The target is a DNA-binding PadR family transcriptional regulator from Pseudomonadota.

Target sequence: MPTMLTKRLKALTDDGLLEKRLYSERPPREEYVLTEAGRDFLPVLMMIGAWAHRHCDGELARYVDVETGSEIEPIAIDAVTGAKLGTRAMRLSAGQERDSGDQ

Starting minibinder sequence: SNEETLRKARLAAKDVLKAYALALKLISKIEDEELRKEMRKAAKKIFTIAGDMVLYLAYQEVDPDALEDIDEIAKEFVKKLEEISNQ

Predicted starting complex, target first:
Amino acid sequence: MPTMLTKRLKALTDDGLLEKRLYSERPPREEYVLTEAGRDFLPVLMMIGAWAHRHCDGELARYVDVETGSEIEPIAIDAVTGAKLGTRAMRLSAGQERDSGDQ
Amino acid sequence: SNEETLRKARLAAKDVLKAYALALKLISKIEDEELRKEMRKAAKKIFTIAGDMVLYLAYQEVDPDALEDIDEIAKEFVKKLEEISNQ
């Protein structure tokens, strides 16, 4: 395994986005699979690409749905209003979670 | 093919780097030094993860013959990320 690639995969694992799995009990082989957190990051990755595409010049990467063959056009939607995020007024709010100051 | 996967990975990594550079440019306009410092730290973390995910997706698709090529993409990504961070 190349050294830098191994470091990057380990960093994702340490961050909880990947986990190592054994293919078989004999001999053990390492494989990396996405955790739920890792899968949840895929939309974030696609939105980063879309933002770069809209606001930066040059060639761009595309994400394609494997089953349909269609290019994916990612959008972020508020599940409550159905509005595209960024088009309605918003502010920060204190959630039901503790503030870091309570610790 | 491996070649097509590698080409797509390089383009996706380049998009991540472009977005990171733009994010840092915008963050540089924040006058509050402490907020600016924290926003740069967060941006570096998020965009590092994004690049690492591109590498992971490529890793999942290629034959072992291409692993050294993905390693080169990883080296280039880390180098460019640090260069942008030090601007």
């Amino acid at each position: 395994m190349p050294t830098m690639l191994t470091k990057r995969l380990k960093a994702l694992t340490d961050d909880g986005l990947l986990e190592k799995r054994l293919y078989s009990e004999r001999p053990p082989r390492e494989e990396y699979v996405l955790t739920e957190a890792g899968r949840d990051f895929l939309p974030v990755l696609m939105m980063i690409g879309a933002w770069a595409h809209r606001h930066c010049d040059g060639e761009l990467a595309r994400y394609v749905d494997v089953e349909t063959g269609s290019e994916i056009e990612p959008i972020a939607i508020d599940a409550v209003t159905g509005a595209k995020l960024g088009t309605r007024a918003m502010r920060l709010s204190a959630g039901q979670e503790r503030d870091s100051g309570d610790q | 093919s491996n070649e097509e996967t590698l080409r797509k990975a390089r383009l996706a990594a380049k998009d991540v780097l472009k977005a990171y550079a733009l994010a840092l440019k915008l963050i540089s306009k924040i006058e509050d030094e402490e907020l600016r410092k924290e926003m740069r730290k967060a941006a570096k973390k998020i965009f590092t993860i994004a690049g690492d995910m591109v590498l992971y997706l490529a890793y999942q698709e290629v034959d072992p013959d291409a692993l050294e090529d993905i390693d080169e993409i990883a080296k280039e990504f880390v180098k460019k990320l640090e260069e942008i961070s030090n601007q």

All structures and binding effects here are computed predictions, not experimental measurements.

Q: Binder Asp71, in helix 3, touches target Pro2 and Met4 and hydrogen-bonds to the backbone of Met4 and Leu5. Is D71K predicted to be neutral for binding?

A: Yes, neutral, so the starting design stays. Lysine gives up the hydrogen bonds and meets target Thr3 and Leu5. New contacts from binder Ala74 and Val78 may offset the losses.

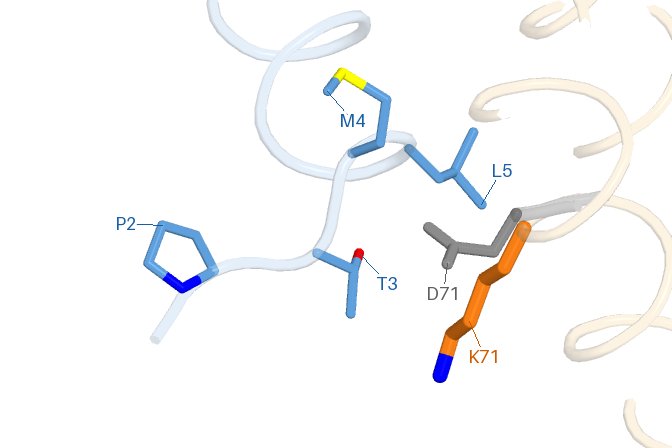
D71K, with the old side chain in gray, the new one in orange, and target Pro2, Thr3, Met4 and Leu5 in blue. Dashes in these pictures mark polar contacts in a single prediction; some don't hold up in repeat predictions, and the text doesn't count them.

Q: In binder helix 1, Asp15 touches target Leu60 and hydrogen-bonds to the Ala61 backbone, while Leu22 rests on target Trp51. Does D15I+L22N hurt predicted binding?

A: No, it helps, and this becomes the best design so far. Ile15 trades the hydrogen bond for nonpolar contact with Ala61, and Asn22 reaches target Cys56 as well as Trp51. Removing a negative charge near target Glu59 may help, but neither edit can be credited alone.

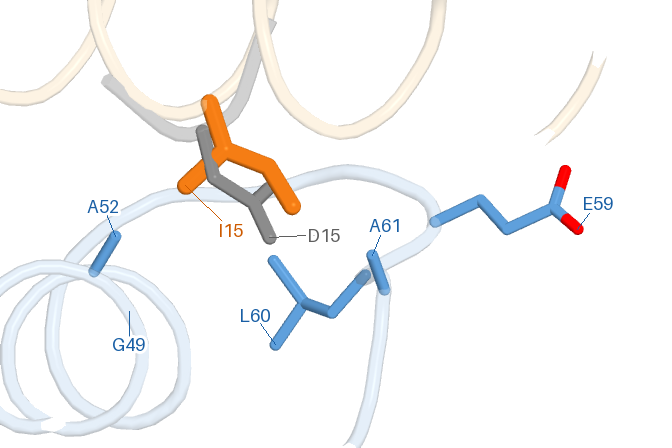
D15I beside target Glu59, Leu60 and Ala61.

Q: Binder Leu11, in helix 1, lies against target Glu59. True or false: L11A would boost predicted affinity.

A: False; it stays level, and the edit is dropped. Alanine only grazes target Ala61, which suggests that the leucine contact contributes little.

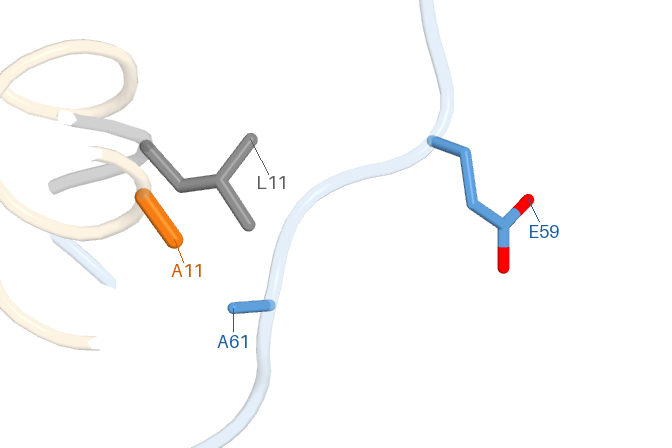
L11A with target Glu59 and Ala61.

Q: Binder Glu68, in helix 3, touches target Pro2. Is E68N a neutral change for modelled binding?

A: Yes, and it is not kept. Asparagine hardly reaches Pro2, so that contact appears dispensable.

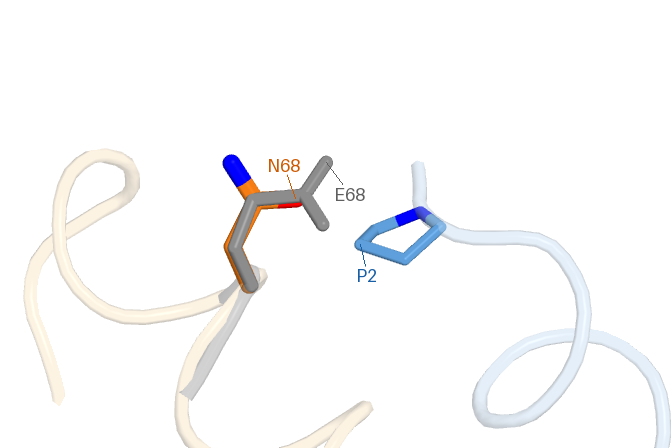
E68N next to target Pro2.

Q: Binder Ala19 in helix 1 meets target Trp51, and binder Phe47 in helix 2 meets target Ile48. Does A19P+F47W hurt computed binding?

A: No, it is essentially unchanged, and neither edit is kept. Pro19 adds contact with target Ile48 and Ala52, while Trp47 nearly loses Ile48. These shifts, together with proline's usual cost in a helix, may cancel out.

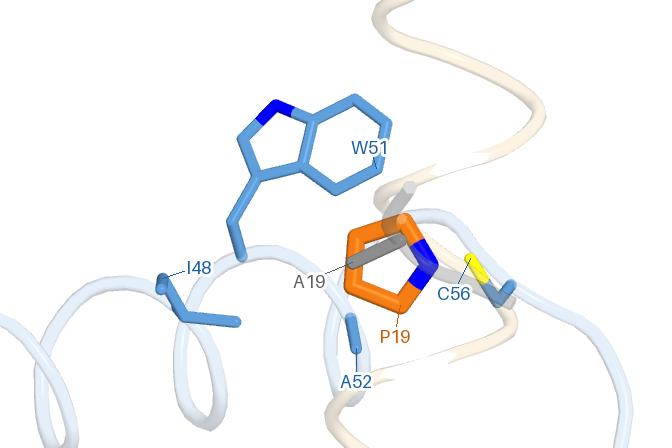
A19P among target Ile48, Trp51, Ala52 and Cys56.

Q: In binder helix 2, Asp52 forms a salt bridge with target Arg8 and touches Leu12, while Val54 contacts target Leu45. True or false: D52M+V54F would raise predicted affinity.

A: False; it goes down, and the candidate is set aside. Both new side chains keep the same neighbors, but the salt bridge disappears, as does binder Leu55's contact with Arg8. Losing the charge pair is a plausible cause, though phenylalanine's bulk could also matter.

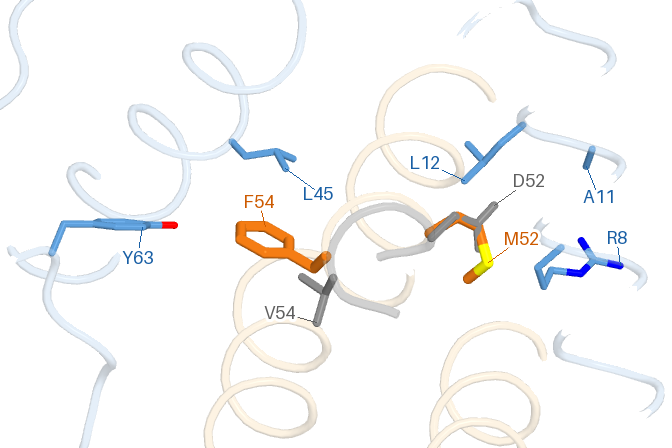
D52M+V54F with target Arg8, Leu12 and Leu45.

Q: Binder Leu55, in helix 2, leans on target Arg8, and binder Asp71 hydrogen-bonds to the target backbone at Met4 and Leu5. Is L55Q+D71P neutral as far as predicted binding goes?

A: No, it is strongly detrimental and is discarded. Both new residues only skim the target, and binder Leu67, Glu68 and Ala74 lose contact with target Pro2 or Met4. Lysine at 71 sheds the same hydrogen bonds without penalty, so likelier causes are proline distorting helix 3, the loss of Leu55, or both.

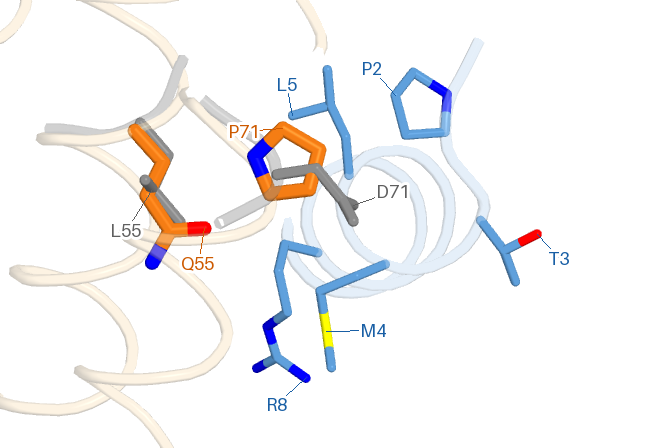
L55Q+D71P with target Pro2, Met4, Leu5 and Arg8.

Q: Binder Ile15 sits against target Leu60 and Ala61. Does I15T weaken modelled binding?

A: No, it helps, and the best design so far now carries Thr15 and Asn22. Threonine keeps the Leu60 contact and hydrogen-bonds to the Ala61 backbone, while binder Tyr59 gains contact with target Leu5. Threonine probably suits this loop because it combines isoleucine's branched, uncharged shape with aspartate's ability to hydrogen-bond.

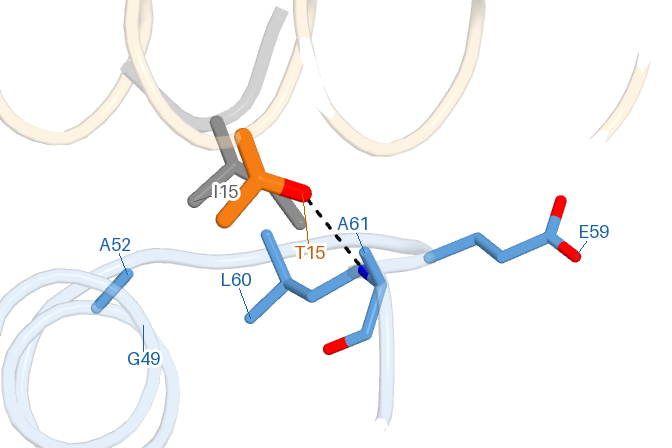
I15T beside target Glu59, Leu60 and Ala61.

Q: Binder Asp52 pairs with target Arg8, and binder Leu67, in helix 3, touches target Pro2. True or false: D52W+L67V would boost computed affinity.

A: False; it falls, and both edits are dropped. Val67 still meets Pro2, and Trp52 lies against target Arg8 and Leu12 without a salt bridge. The bridge from binder Lys45 to target Asp15 goes too. Both candidates that replace Asp52 fare worse, which suggests its charge matters, although neither isolates it.

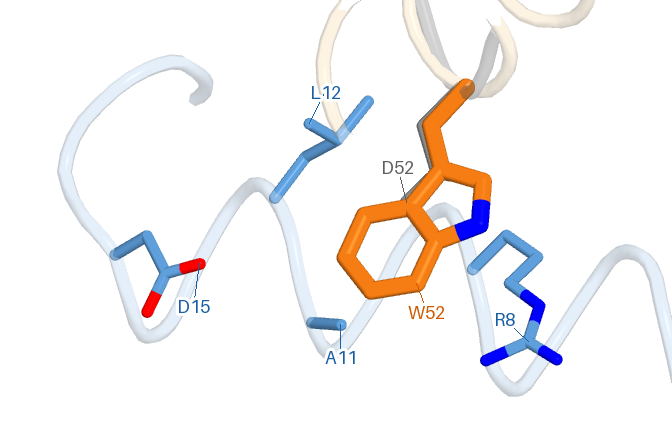
D52W among target Arg8, Ala11, Leu12 and Asp15.

Q: In binder helix 2, Ile46 only brushes target Phe41 and Ile48, while Leu55 contacts target Arg8. Is I46N+L55Q expected to be neutral for binding?

A: No, it is detrimental and is not kept. Asn46 still brushes Phe41 and Gln55 still meets Arg8, though binder Tyr59 loses target Leu5. These small shifts do not clearly explain the result. Polar replacements might disturb the binder's own packing.

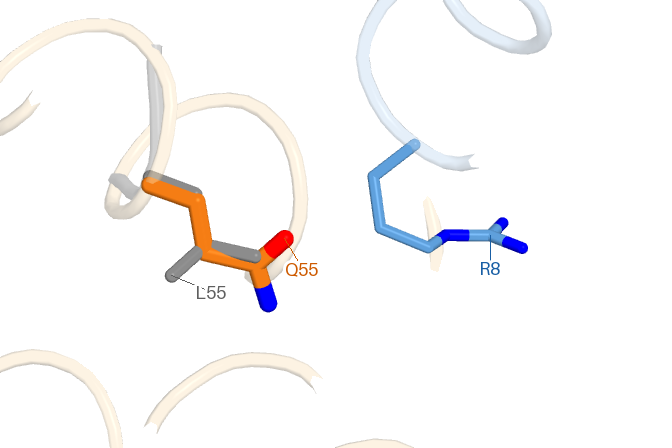
L55Q next to target Arg8.

Q: Binder Phe47 rests on target Ile48. Does F47L hurt predicted binding?

A: No, it is essentially unchanged, and Phe47 stays. Leucine also reaches Ile48, so this nonpolar contact does not seem to need an aromatic ring.

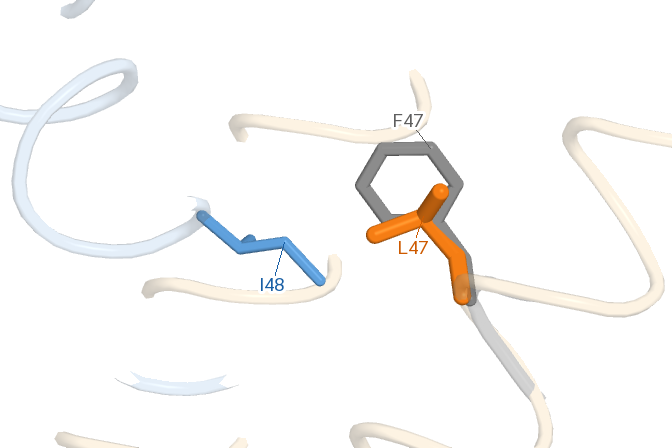
F47L against target Ile48.

Q: In binder helix 2, Ala50 touches target Phe41. Binder Tyr56 nestles among target Leu9, Leu18, Tyr32 and Leu34, hydrogen-bonding to the Tyr32 backbone. True or false: A50M+Y56I would increase modelled affinity.

A: False; it drops sharply, and the candidate is rejected. Ile56 touches target Leu9, Leu12 and Leu18 but loses Tyr32, Leu34 and the hydrogen bond. Binder Val62 also loses its backbone bond to target Arg29. Isoleucine is probably too short for this pocket and has no hydroxyl, though Met50, now extending to target Leu45 and Ile48, could also crowd the interface.

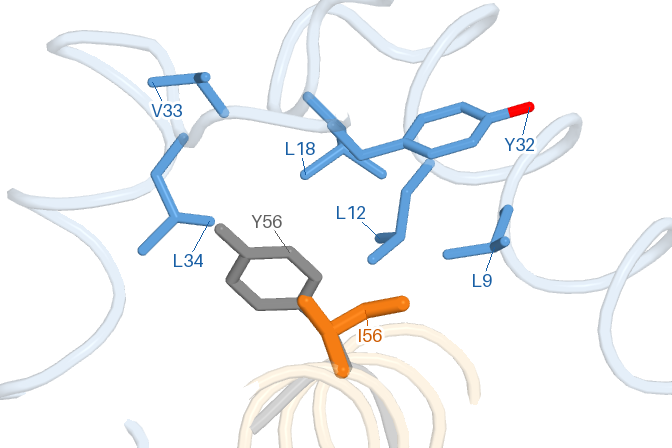
Y56I among target Leu9, Leu12, Leu18, Tyr32 and Leu34.

Q: Binder Lys18, in helix 1, touches target Cys56 and hydrogen-bonds to the Asp57 backbone, while binder Phe47 meets target Ile48. Is K18R+F47Y neutral for computed binding?

A: Yes, and neither edit is carried forward. Arginine and tyrosine reproduce the old contacts, as might be expected of edits that preserve a positive charge and an aromatic ring.

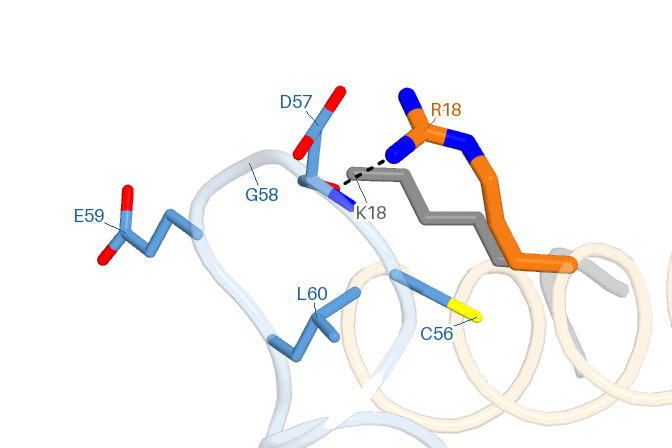
K18R beside the target stretch from Cys56 to Leu60.

Q: Binder Lys45, in helix 2, forms a salt bridge with target Asp15, and binder Leu67 touches target Pro2. Does K45H+L67Y harm predicted binding?

A: No, it stays about the same, and the pair is dropped. His45 hydrogen-bonds to Asp15, and Tyr67 adds target Leu5. Binder Tyr59 lets go of target Arg29 and Glu30 but meets Tyr32, so the exchanges may balance.

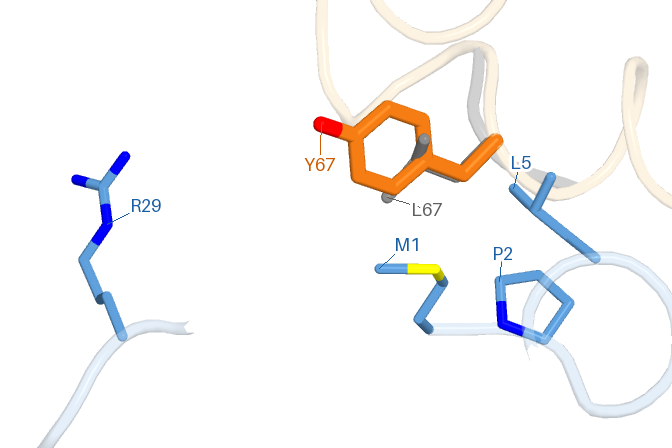
L67Y with target Met1, Pro2, Leu5 and Arg29.

Q: Binder Tyr59, in helix 2, contacts target Met1, Leu5, Leu9 and Arg29, with hydrogen bonds to Arg29 and the Glu30 backbone. Binder Glu68 now only grazes target Pro2. True or false: Y59F+E68P would boost predicted affinity.

A: False; it stays level, and neither edit is kept. Phe59 retains Met1, Leu9 and Arg29 without the hydrogen bonds, suggesting that those bonds add little. Pro68 remains at the fringe of the interface.

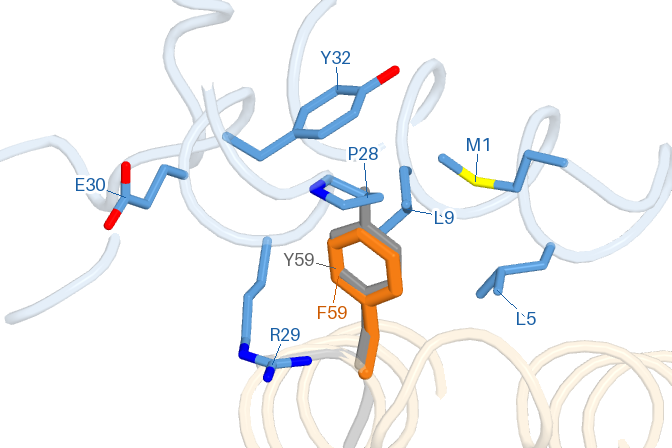
Y59F among target Met1, Leu5, Leu9, Arg29 and Glu30.

Q: Binder Leu11 now touches target Glu59, Leu60 and Ala61, and binder Ile70, in helix 3, meets target Leu5. Is L11V+I70L neutral for modelled binding?

A: Yes, so the best design so far stands. Val11 loses Ala61, and Leu70 keeps Leu5. Similar nonpolar side chains appear to serve equally well, and a new salt bridge from binder Arg7 to target Glu59 brings no evident net gain.

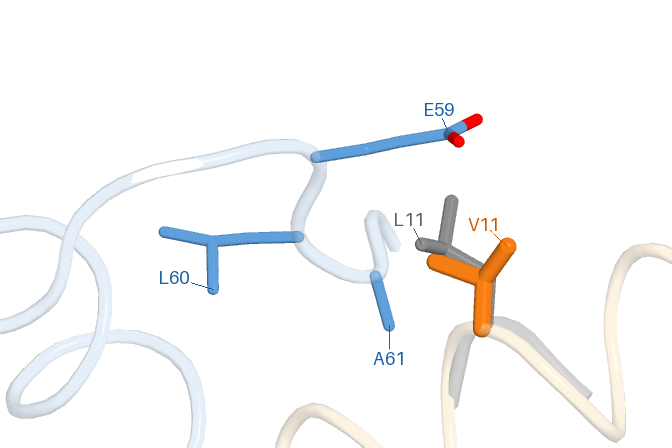
L11V beside target Glu59, Leu60 and Ala61.

Q: Binder Val62, in the loop after helix 2, makes a backbone hydrogen bond to target Arg29. Does V62E hurt computed binding?

A: No, it is essentially unchanged, and Val62 stays. Glutamate finds no lasting partner, and binder Tyr59 also loses Arg29, suggesting that this target loop is a minor attachment point.

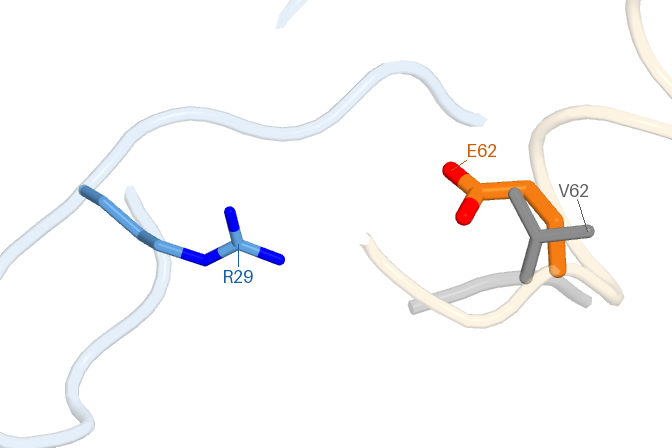
V62E near target Arg29.

Q: Binder Met53, in helix 2, lies against target Leu12, Leu34 and Phe41, while binder Tyr59 engages target Met1, Leu5, Leu9, Arg29 and Glu30. True or false: M53W+Y59N would raise predicted affinity.

A: False; it stays level, and the candidate is not kept. Trp53 gives up Leu12, adds target Leu42 and Leu45, and hydrogen-bonds to the Gly38 backbone. Asn59 retains only Leu5. A gain at one position may mask a loss at the other, or both edits may be neutral.

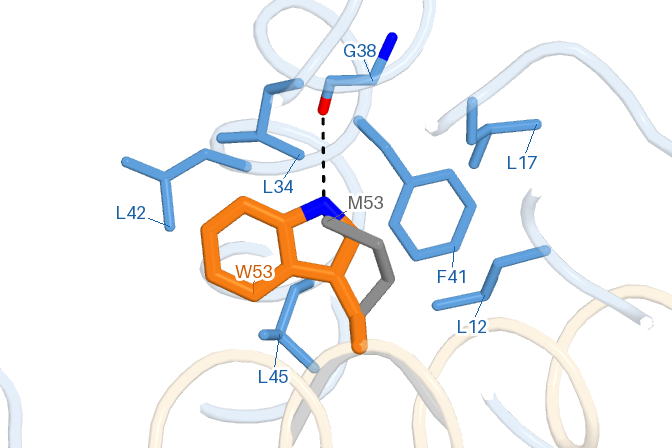
M53W among target Leu34, Gly38, Phe41, Leu42 and Leu45.

The best design overall carries D15T+L22N relative to the start and is predicted to bind far better than it.

Final sequence: SNEETLRKARLAAKTVLKAYANALKLISKIEDEELRKEMRKAAKKIFTIAGDMVLYLAYQEVDPDALEDIDEIAKEFVKKLEEISNQ

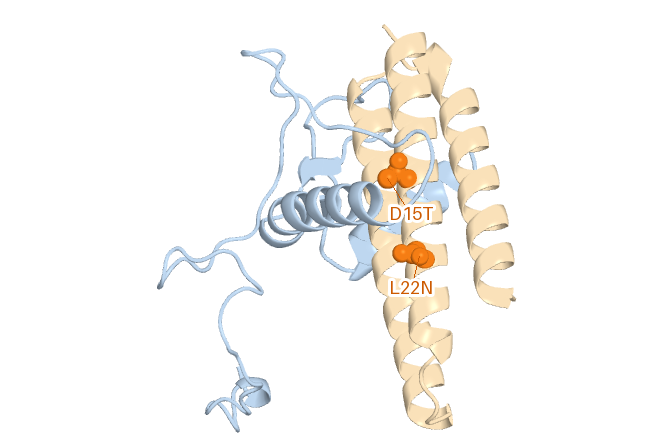
The final complex, with the target in pale blue, the binder in pale orange and the side chains that differ from the start as orange spheres.

The predictions favor a binder whose helix 2 covers the target's nonpolar surface while meeting its polar groups. That means tyrosine at 56, reaching past the target's leucines to the Tyr32 backbone, aspartate at 52 opposite target Arg8, leucine beside it at 55, and a large nonpolar side chain at 53. These preferences are inferred from paired edits. The clearest single preference is at binder position 15, where threonine, uncharged and able to bond to the target's Ala61 backbone, outperforms isoleucine. Binder Asn22, against target Trp51, belongs to the favored design but is never tested alone.

Binder positions 11, 18, 45, 47, 59, 62, 68 and 70 tolerate the replacements tried. The combinations to avoid, according to the predictions, are those that remove the charge at 52, shorten Tyr56 while enlarging Ala50, or pair glutamine at 55 with either asparagine at 46 or proline at 71.